User: A histidine juts from one of the target's helices, with an arginine beside it and a nanobody gathered around it. The target is a YezG family immunity protein from Gimesia, possibly just one domain. Both chains are numbered sequentially, without antibody numbering.

Target: MIEGIEQFYQEVADSIQDAIPEEWVTARMEGVFYRDSILYLGEYTRKADGVARSFTTNEQGRSAFKGIRELFGNAEQSLWGRAIFELNAEGKFDMKLDYDDCDEDGYAIYDEERESKEIEERHRRLTR

Starting nanobody: EVQLVESGGGLVQAGGSLRLSCVASGITTNLDDMAWYRQPPGNERDWVATILGDKIYYADSVKGRFTVSRDNAKNTLYLQMNSLEPEDTATYYCWDDLNNIWGQGTLVTVSS

The two are predicted to dock like this:
């Protein structure tokens, strides 16, 4: 456990709860760190029917998510270019780190084939 | 309030091309998180392509034949469809992810 990271985890979790406009069961926030930009994607399952919906990430969550990655860099650990923060309505979370397809500085390398598959899977969830 | 209107559909021979337009209207429309879907007759909607920020993604079935672009000054998302095949016959929809809003659709029919 990297020192100070628990505060950022809590801030991400709080931001997700604040950003979702209805009761939900599970949620996730994905971050992809390219050299010149960062992509953040929010998704949750509605409590009423289990249907997936997107949400707009807020500034607190984006800042905290970025802070987590900075802590990894400061701790001289391998940097990941992609991660998914998963949260349930009971407040339990997990963060899945992905080191694949990254350059030597830990930034995600754009891979159209991989990323198109991931976007297609997301859209299947969001539209049914 | 966001509203999406597709146009440009029609009848075209196999091998032909069409350009579809999706005009977004609304106070704060953002063309950064938009997608094209299609619904073949008697089938469910299939994902076609997505624009997400500065990146564009395509379904395998349309890669190399279809191109998405946007004109933010006109609040319009485009789908350029080349080398059309009869299997591309469908009603084409644009979709706003964050507002979960669909357009009415525009029919594309590709004849052999």
């Amino acid at each position: 456990m990297i020192e100070g990271i628990e505060q950022f985890y809590q801030e991400v979790a709080d931001s997700i709860q604040d950003a979702i406009p209805e009761e939900w069961v599970t949620a996730r926030m994905e971050g992809v760190f390219y050299r010149d930009s960062i992509l953040y994607l929010g998704e949750y399952t509605r409590k009423a029917d289990g249907v997936a919906r997107s949400f707009t990430t807020n500034e607190q969550g984006r800042s905290a998510f970025k802070g987590i990655r900075e802590l990894f860099g400061n701790a001289e650990q391998s940097l990941w270019g992609r991660a998914i923060f998963e949260l349930n309505a009971e407040g339990k979370f997990d963060m899945k780190l992905d080191y694949d397809d990254c350059d030597e500085d830990g930034y995600a390398i754009y891979d159209e084939e991989r990323e198109s598959k991931e976007i297609e899977e997301r859209h299947r969830r969001l539209t049914r | 309030e966001v509203q999406l209107v597709e146009s440009g559909g029609g009848l075209v021979q196999a091998g032909g091309s069409l350009r579809l337009s999706c005009v977004a209207s609304g106070i704060t429309t953002n063309l950064d998180d938009m997608a094209w879907y299609r619904q073949p007759p008697g089938n469910e909607r299939d994902w076609v392509a997505t624009i997400l920020g500065d990146k564009i993604y395509y379904a395998d079935s349309v890669k190399g034949r279809f191109t998405v672009s946007r004109d933010n000054a006109k609040n319009t998302l485009y789908l350029q469809m080349n080398s059309l095949e009869p299997e591309d016959t469908a009603t084409y929809y644009c979709w706003d992810d964050l507002n979960n809003i669909w357009g009415q659709g525009t029919l594309v029919t590709v004849s052999s």

How do they meet?

Reply: That histidine, H123, touches binder residues Y37, W47, T50 and W95. CDR2 lies against the same helix and nearby target residues such as L39 and Y110, while CDR3 reaches the strand carrying S54. All structures and binding effects here are computed, not measured, and may be mistaken.

User: With that design as the baseline, what does T50L/W95Q do?

Reply: It ranks far lower and is dropped. In the baseline, T50 of CDR2 touches target I119 and hydrogen-bonds to H123, while W95 of CDR3 covers H123, L126 and T127. Leucine removes a hydroxyl and glutamine a broad ring, and no reliable binding arrangement emerges. Either edit could be responsible.

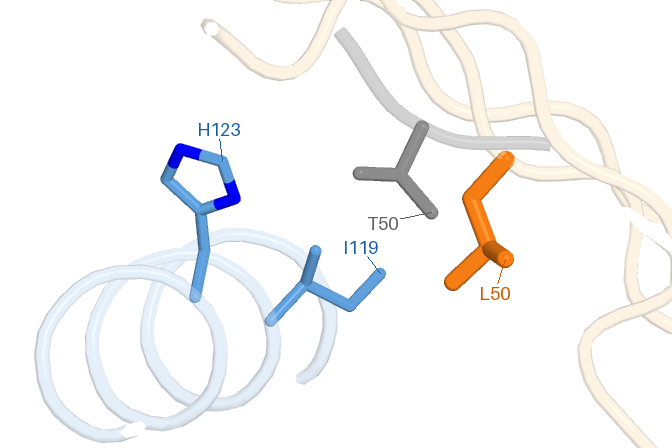
T50L near target I119 and H123, with the old side chain gray, the new one orange and target residues blue. Each close-up shows one of several predicted models, with close polar atoms joined by dashes; a bond that most other predictions lack is treated as absent in the text.

User: What about G53F in CDR2?

Reply: The predicted effect is positive, and F53 joins the baseline. Neither residue holds a lasting contact with the target here, so contacts don't explain the gain. Replacing a flexible glycine may restrict the loop's shape.

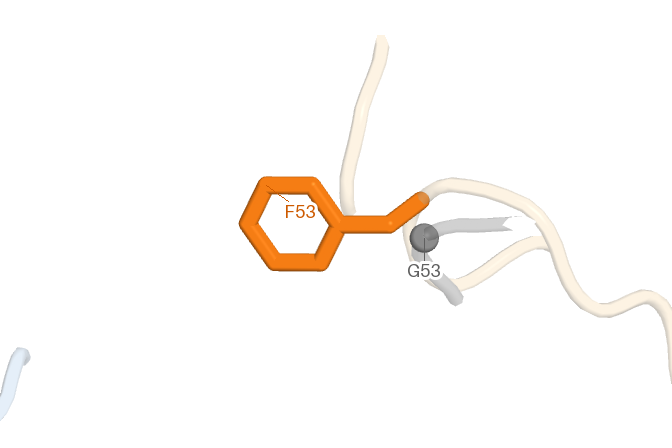
G53F, with no target residue close enough to draw.

User: And I56P/N99P?

Reply: The pair ranks higher, and both are kept. In CDR2, I56 only grazes target Y110, whereas P56 hydrogen-bonds to it through the backbone. Position 99 in CDR3 stays clear of the target. Elsewhere, binder D33 engages R122 and H123, and binder Y58 meets E112, though binder L98 leaves F55. Prolines may stiffen the loops usefully, but neither can be credited separately.

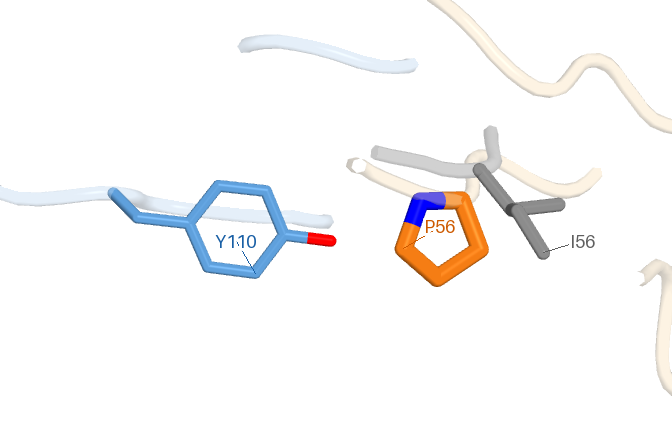
I56P beside target Y110.

User: How does N100T fare in CDR3?

Reply: It is predicted to boost binding and enters the baseline. N100 rests against target R53 and hydrogen-bonds to the backbone of L126; the shorter threonine merely brushes R53. The benefit may come from resettling nearby: binder Y37 gains packing with H123 and a hydrogen bond to T127, and binder K63 pairs with E113, although some other contacts fade.

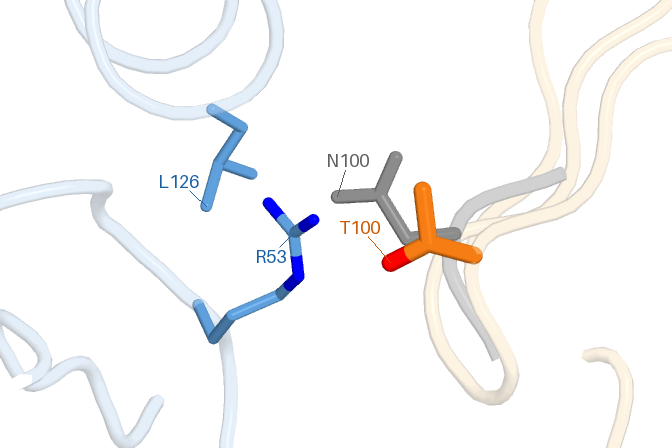
N100T with target R53 and L126.

User: What happens with D33E in CDR1?

Reply: The ranking is essentially unchanged, so D33 stays. The longer glutamate keeps the salt bridge to target R122 and adds a hydrogen bond to H123, while binder K63 loses its link to E113. The extra reach brings no net predicted benefit here.

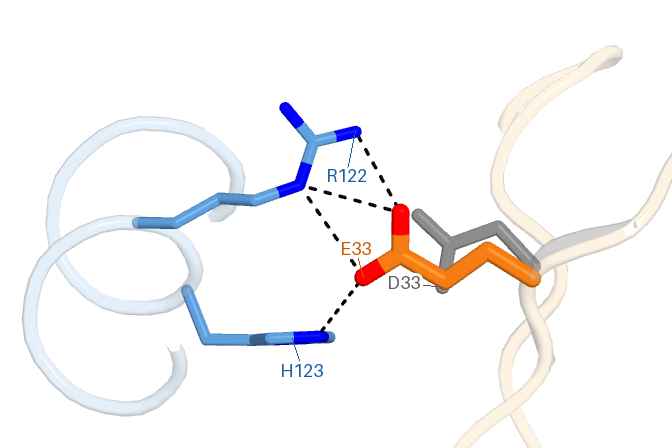
D33E with target R122 and H123.

User: What does Y57F do in CDR2?

Reply: The predicted effect is strongly negative, and the tyrosine stays. Both rings nestle among target Y110, E115, S116 and I119, but only tyrosine can hydrogen-bond to E115. Binder P56 also loses its bond to Y110, and binder Y37 loosens from the helix. The hydroxyl probably fixes the ring's position and satisfies a carboxylate that phenylalanine can only crowd.

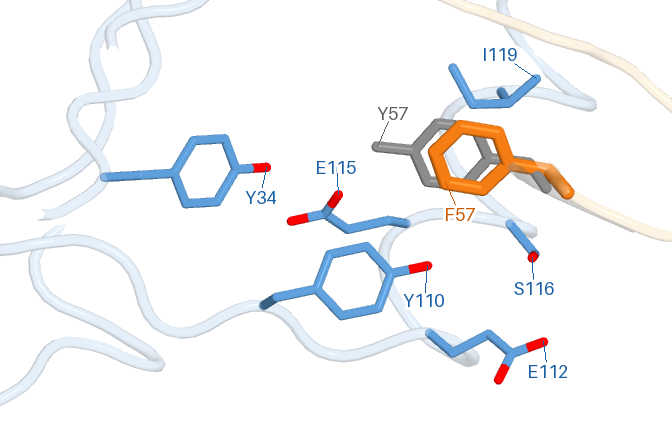
Y57F among target Y34, Y110, E112, E115, S116 and I119.

User: And T28K in CDR1?

Reply: It ranks about level and is not kept. Neither side chain settles against the target, so the added charge has no evident partner. Binder K63's salt bridge to E113 lapses again, at no apparent cost.

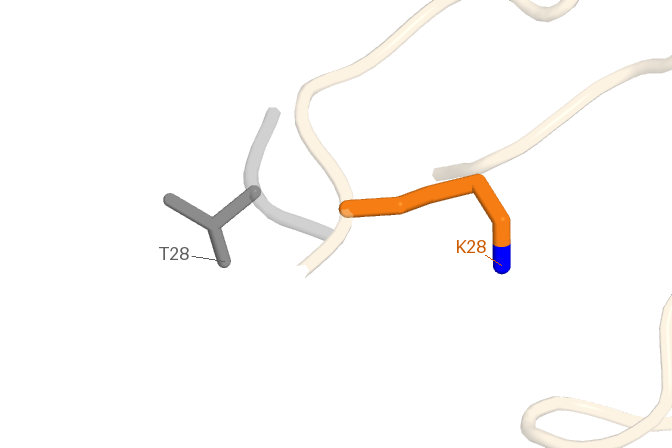
T28K, with the old binder laid onto the new pose and no target residue near enough to draw.

User: What about D32E/D33E?

Reply: The predicted effect is neutral, so both aspartates remain. Binder position 32 finds no stable partner with either acid. E33 again reaches target R122 and H123, while binder L98 slips off F55.

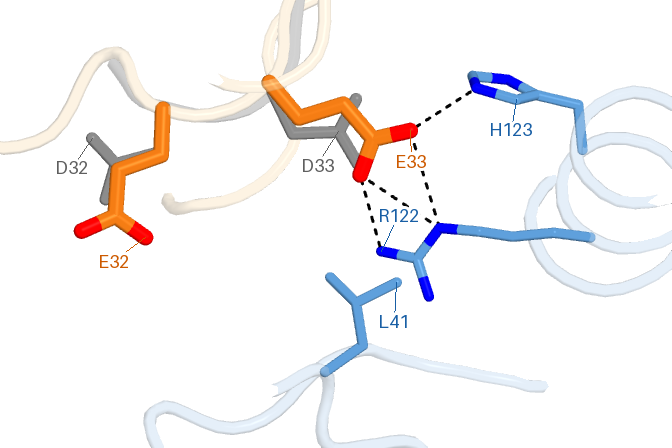
D32E/D33E with target L41, R122 and H123.

User: How does L98F in CDR3 compare?

Reply: It ranks lower and is discarded. Leucine fits against target S54 and F55, whereas phenylalanine only skims those residues and T56. Binder Y37 also loses its hydrogen bond to T127. The rigid ring seems a poorer match for this surface, despite offering more hydrophobic area.

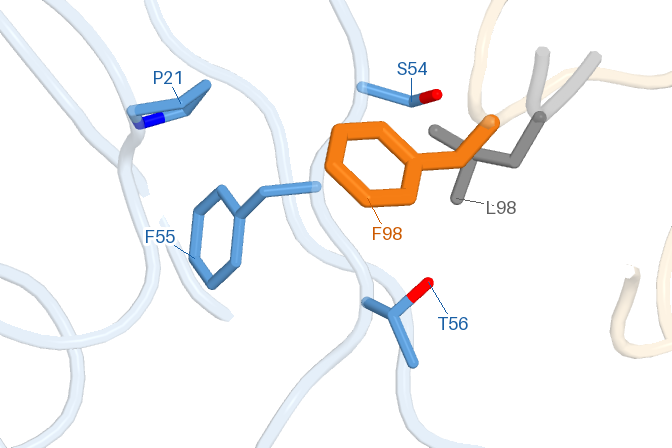
L98F near target P21, S54, F55 and T56.

User: What does A35H in CDR1 do?

Reply: It is predicted to diminish binding sharply, so A35 stays. Alanine hardly reaches target H123, while histidine presses against it and forms a hydrogen bond. Yet binder D33 loses R122, Y37 loses its bond to T127 and L52 leaves L41. CDR2 shifts toward target D36, offering it both an attractive K55 and a repulsive D54. The larger side chain likely wedges the surfaces out of register.

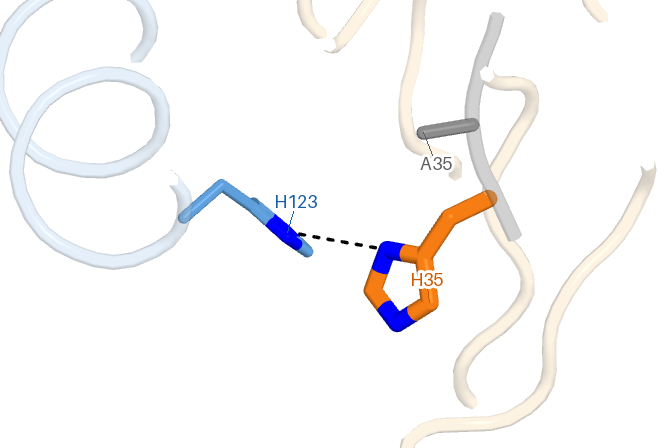
A35H beside target H123.

User: And A35I/Y58I?

Reply: This ranks much lower, and neither edit is kept. I35 leans on target H123, while binder D33 and Y37 again lose their bonds to R122 and T127, and T50 leaves I119. In CDR2, I58 keeps the backbone hydrogen bond to target S116 but gives up the ring's contact with E112. The resemblance to A35H suggests crowding at 35, though this trial cannot separate the edits.

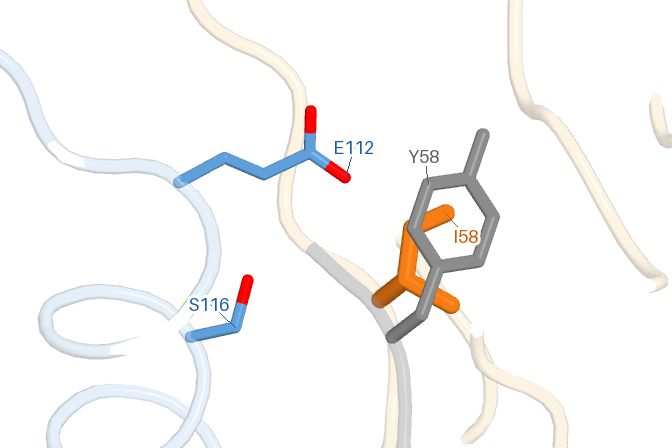
Y58I with target E112 and S116.

User: What about Y58T alone?

Reply: It makes little difference to the ranking, and Y58 remains. Threonine also gives up target E112 while preserving the bond to S116, which uses the binder's backbone. The ring therefore looks dispensable, adding to the suspicion that A35I drives the previous drop.

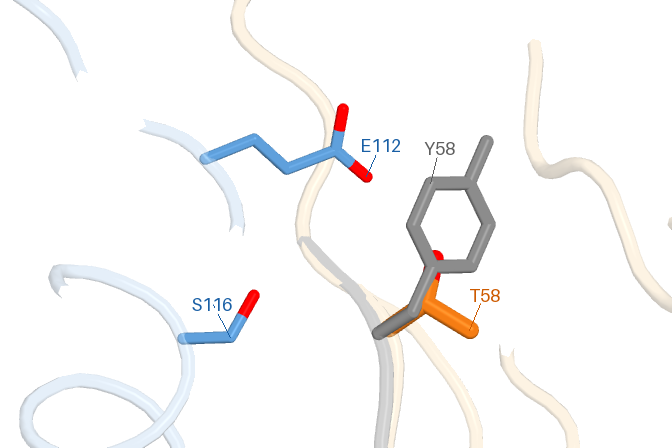
Y58T with target E112 and S116.

User: How does D33V/Y58F fare?

Reply: The predicted effect is about neutral, leaving the baseline as it is. F58 retains the tyrosine's contacts with target E112 and S116. V33 cannot form a salt bridge and only grazes target L41 and R122. That bridge seems expendable, so its loss alone is unlikely to explain the trials at position 35.

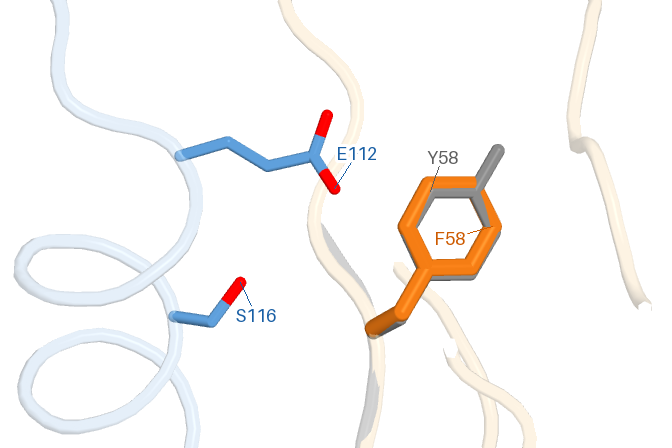
Y58F with target E112 and S116.

User: What happens with D33E/L52A?

Reply: The pair ranks higher and becomes the baseline. In CDR2, L52 touches target L39 and L41, while alanine keeps only L39. E33 now lies against L41 as well as bonding to R122 and H123. The pose shifts, bringing binder D32 against target T56 and into hydrogen bonds with T57, while binder Y37 and W95 release T127. D33E alone is neutral, so trimming position 52 probably makes room for this arrangement, though it may need the glutamate too.

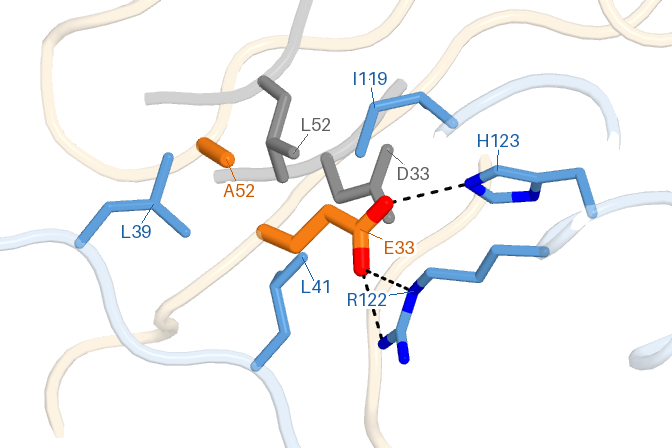
D33E/L52A with target L39, L41, I119, R122 and H123.

User: And L98I?

Reply: The predicted effect is negative, so leucine stays. In the shifted pose, L98 only brushes target S54 and T56, and isoleucine sits more firmly on T56. However, binder D32 loses its packing with T57 and a salt bridge to R62, and W95 leaves S54. Despite small gains elsewhere, branching near the backbone may nudge these neighbours out of place.

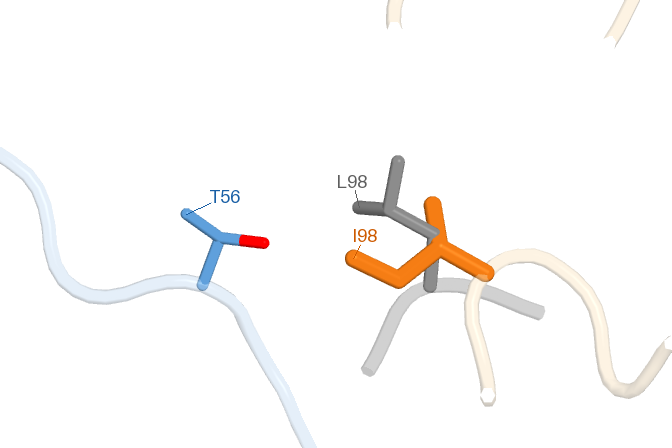
L98I beside target T56.

User: What does Y57L do?

Reply: It ranks far lower and is not adopted. The baseline tyrosine lies among target L39, Y110, E115, S116 and I119, hydrogen-bonding to E115. Leucine offers neither the flat ring nor the hydroxyl, and the prediction finds no dependable pose. Together with Y57F, this suggests that hydrophobic bulk alone cannot serve this pocket.

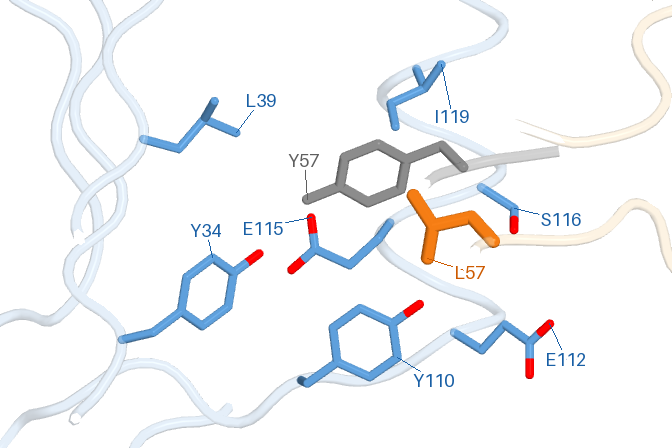
Y57L among target Y34, L39, Y110, E112, E115, S116 and I119.

User: Which design is best overall?

Reply: The one carrying D33E/L52A/G53F/I56P/N99P/N100T. It ranks far above the start, and its interface is predicted with confidence.

Final nanobody: EVQLVESGGGLVQAGGSLRLSCVASGITTNLDEMAWYRQPPGNERDWVATIAFDKPYYADSVKGRFTVSRDNAKNTLYLQMNSLEPEDTATYYCWDDLPTIWGQGTLVTVSS

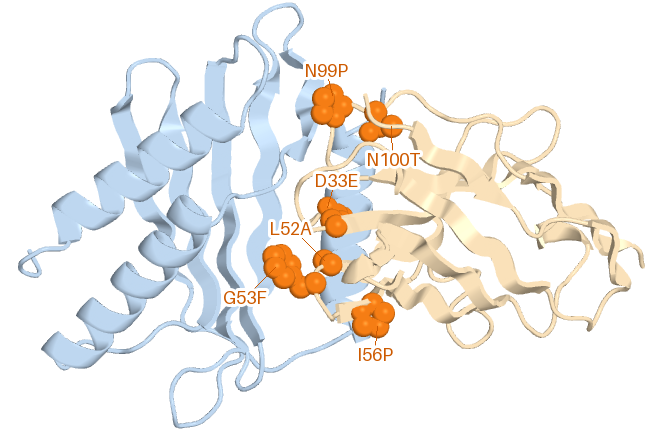
The final complex, with the target pale blue, the binder pale orange and side chains that differ from the start as orange spheres.

User: What does this target want from a binder?

Reply: The predictions favor a tyrosine at binder 57, its ring between target Y110 and I119 and its hydroxyl on E115. Around target H123, they favor the aromatic Y37, W47 and W95 with a small polar T50, although 50 and 95 are changed only together and 37 and 47 never. Position 35 does best as a small alanine.

In CDR2, the preferred design has phenylalanine at 53, which ends up against target L39 and Y40, and proline at 56, adopted together with proline at 99. Alanine at 52 combined with glutamate at 33 lets the binder reach L41, R122 and H123, while binder D32 meets T57 and R62. In CDR3, leucine suits 98 and threonine suits 100. Positions 28 and 58 appear tolerant.

The things to avoid are losing the hydroxyl or ring at 57, adding bulk at 35, replacing T50 and W95 together, and putting phenylalanine or isoleucine at 98. A new local contact is a poor trade in these predictions when it unseats the surrounding interface.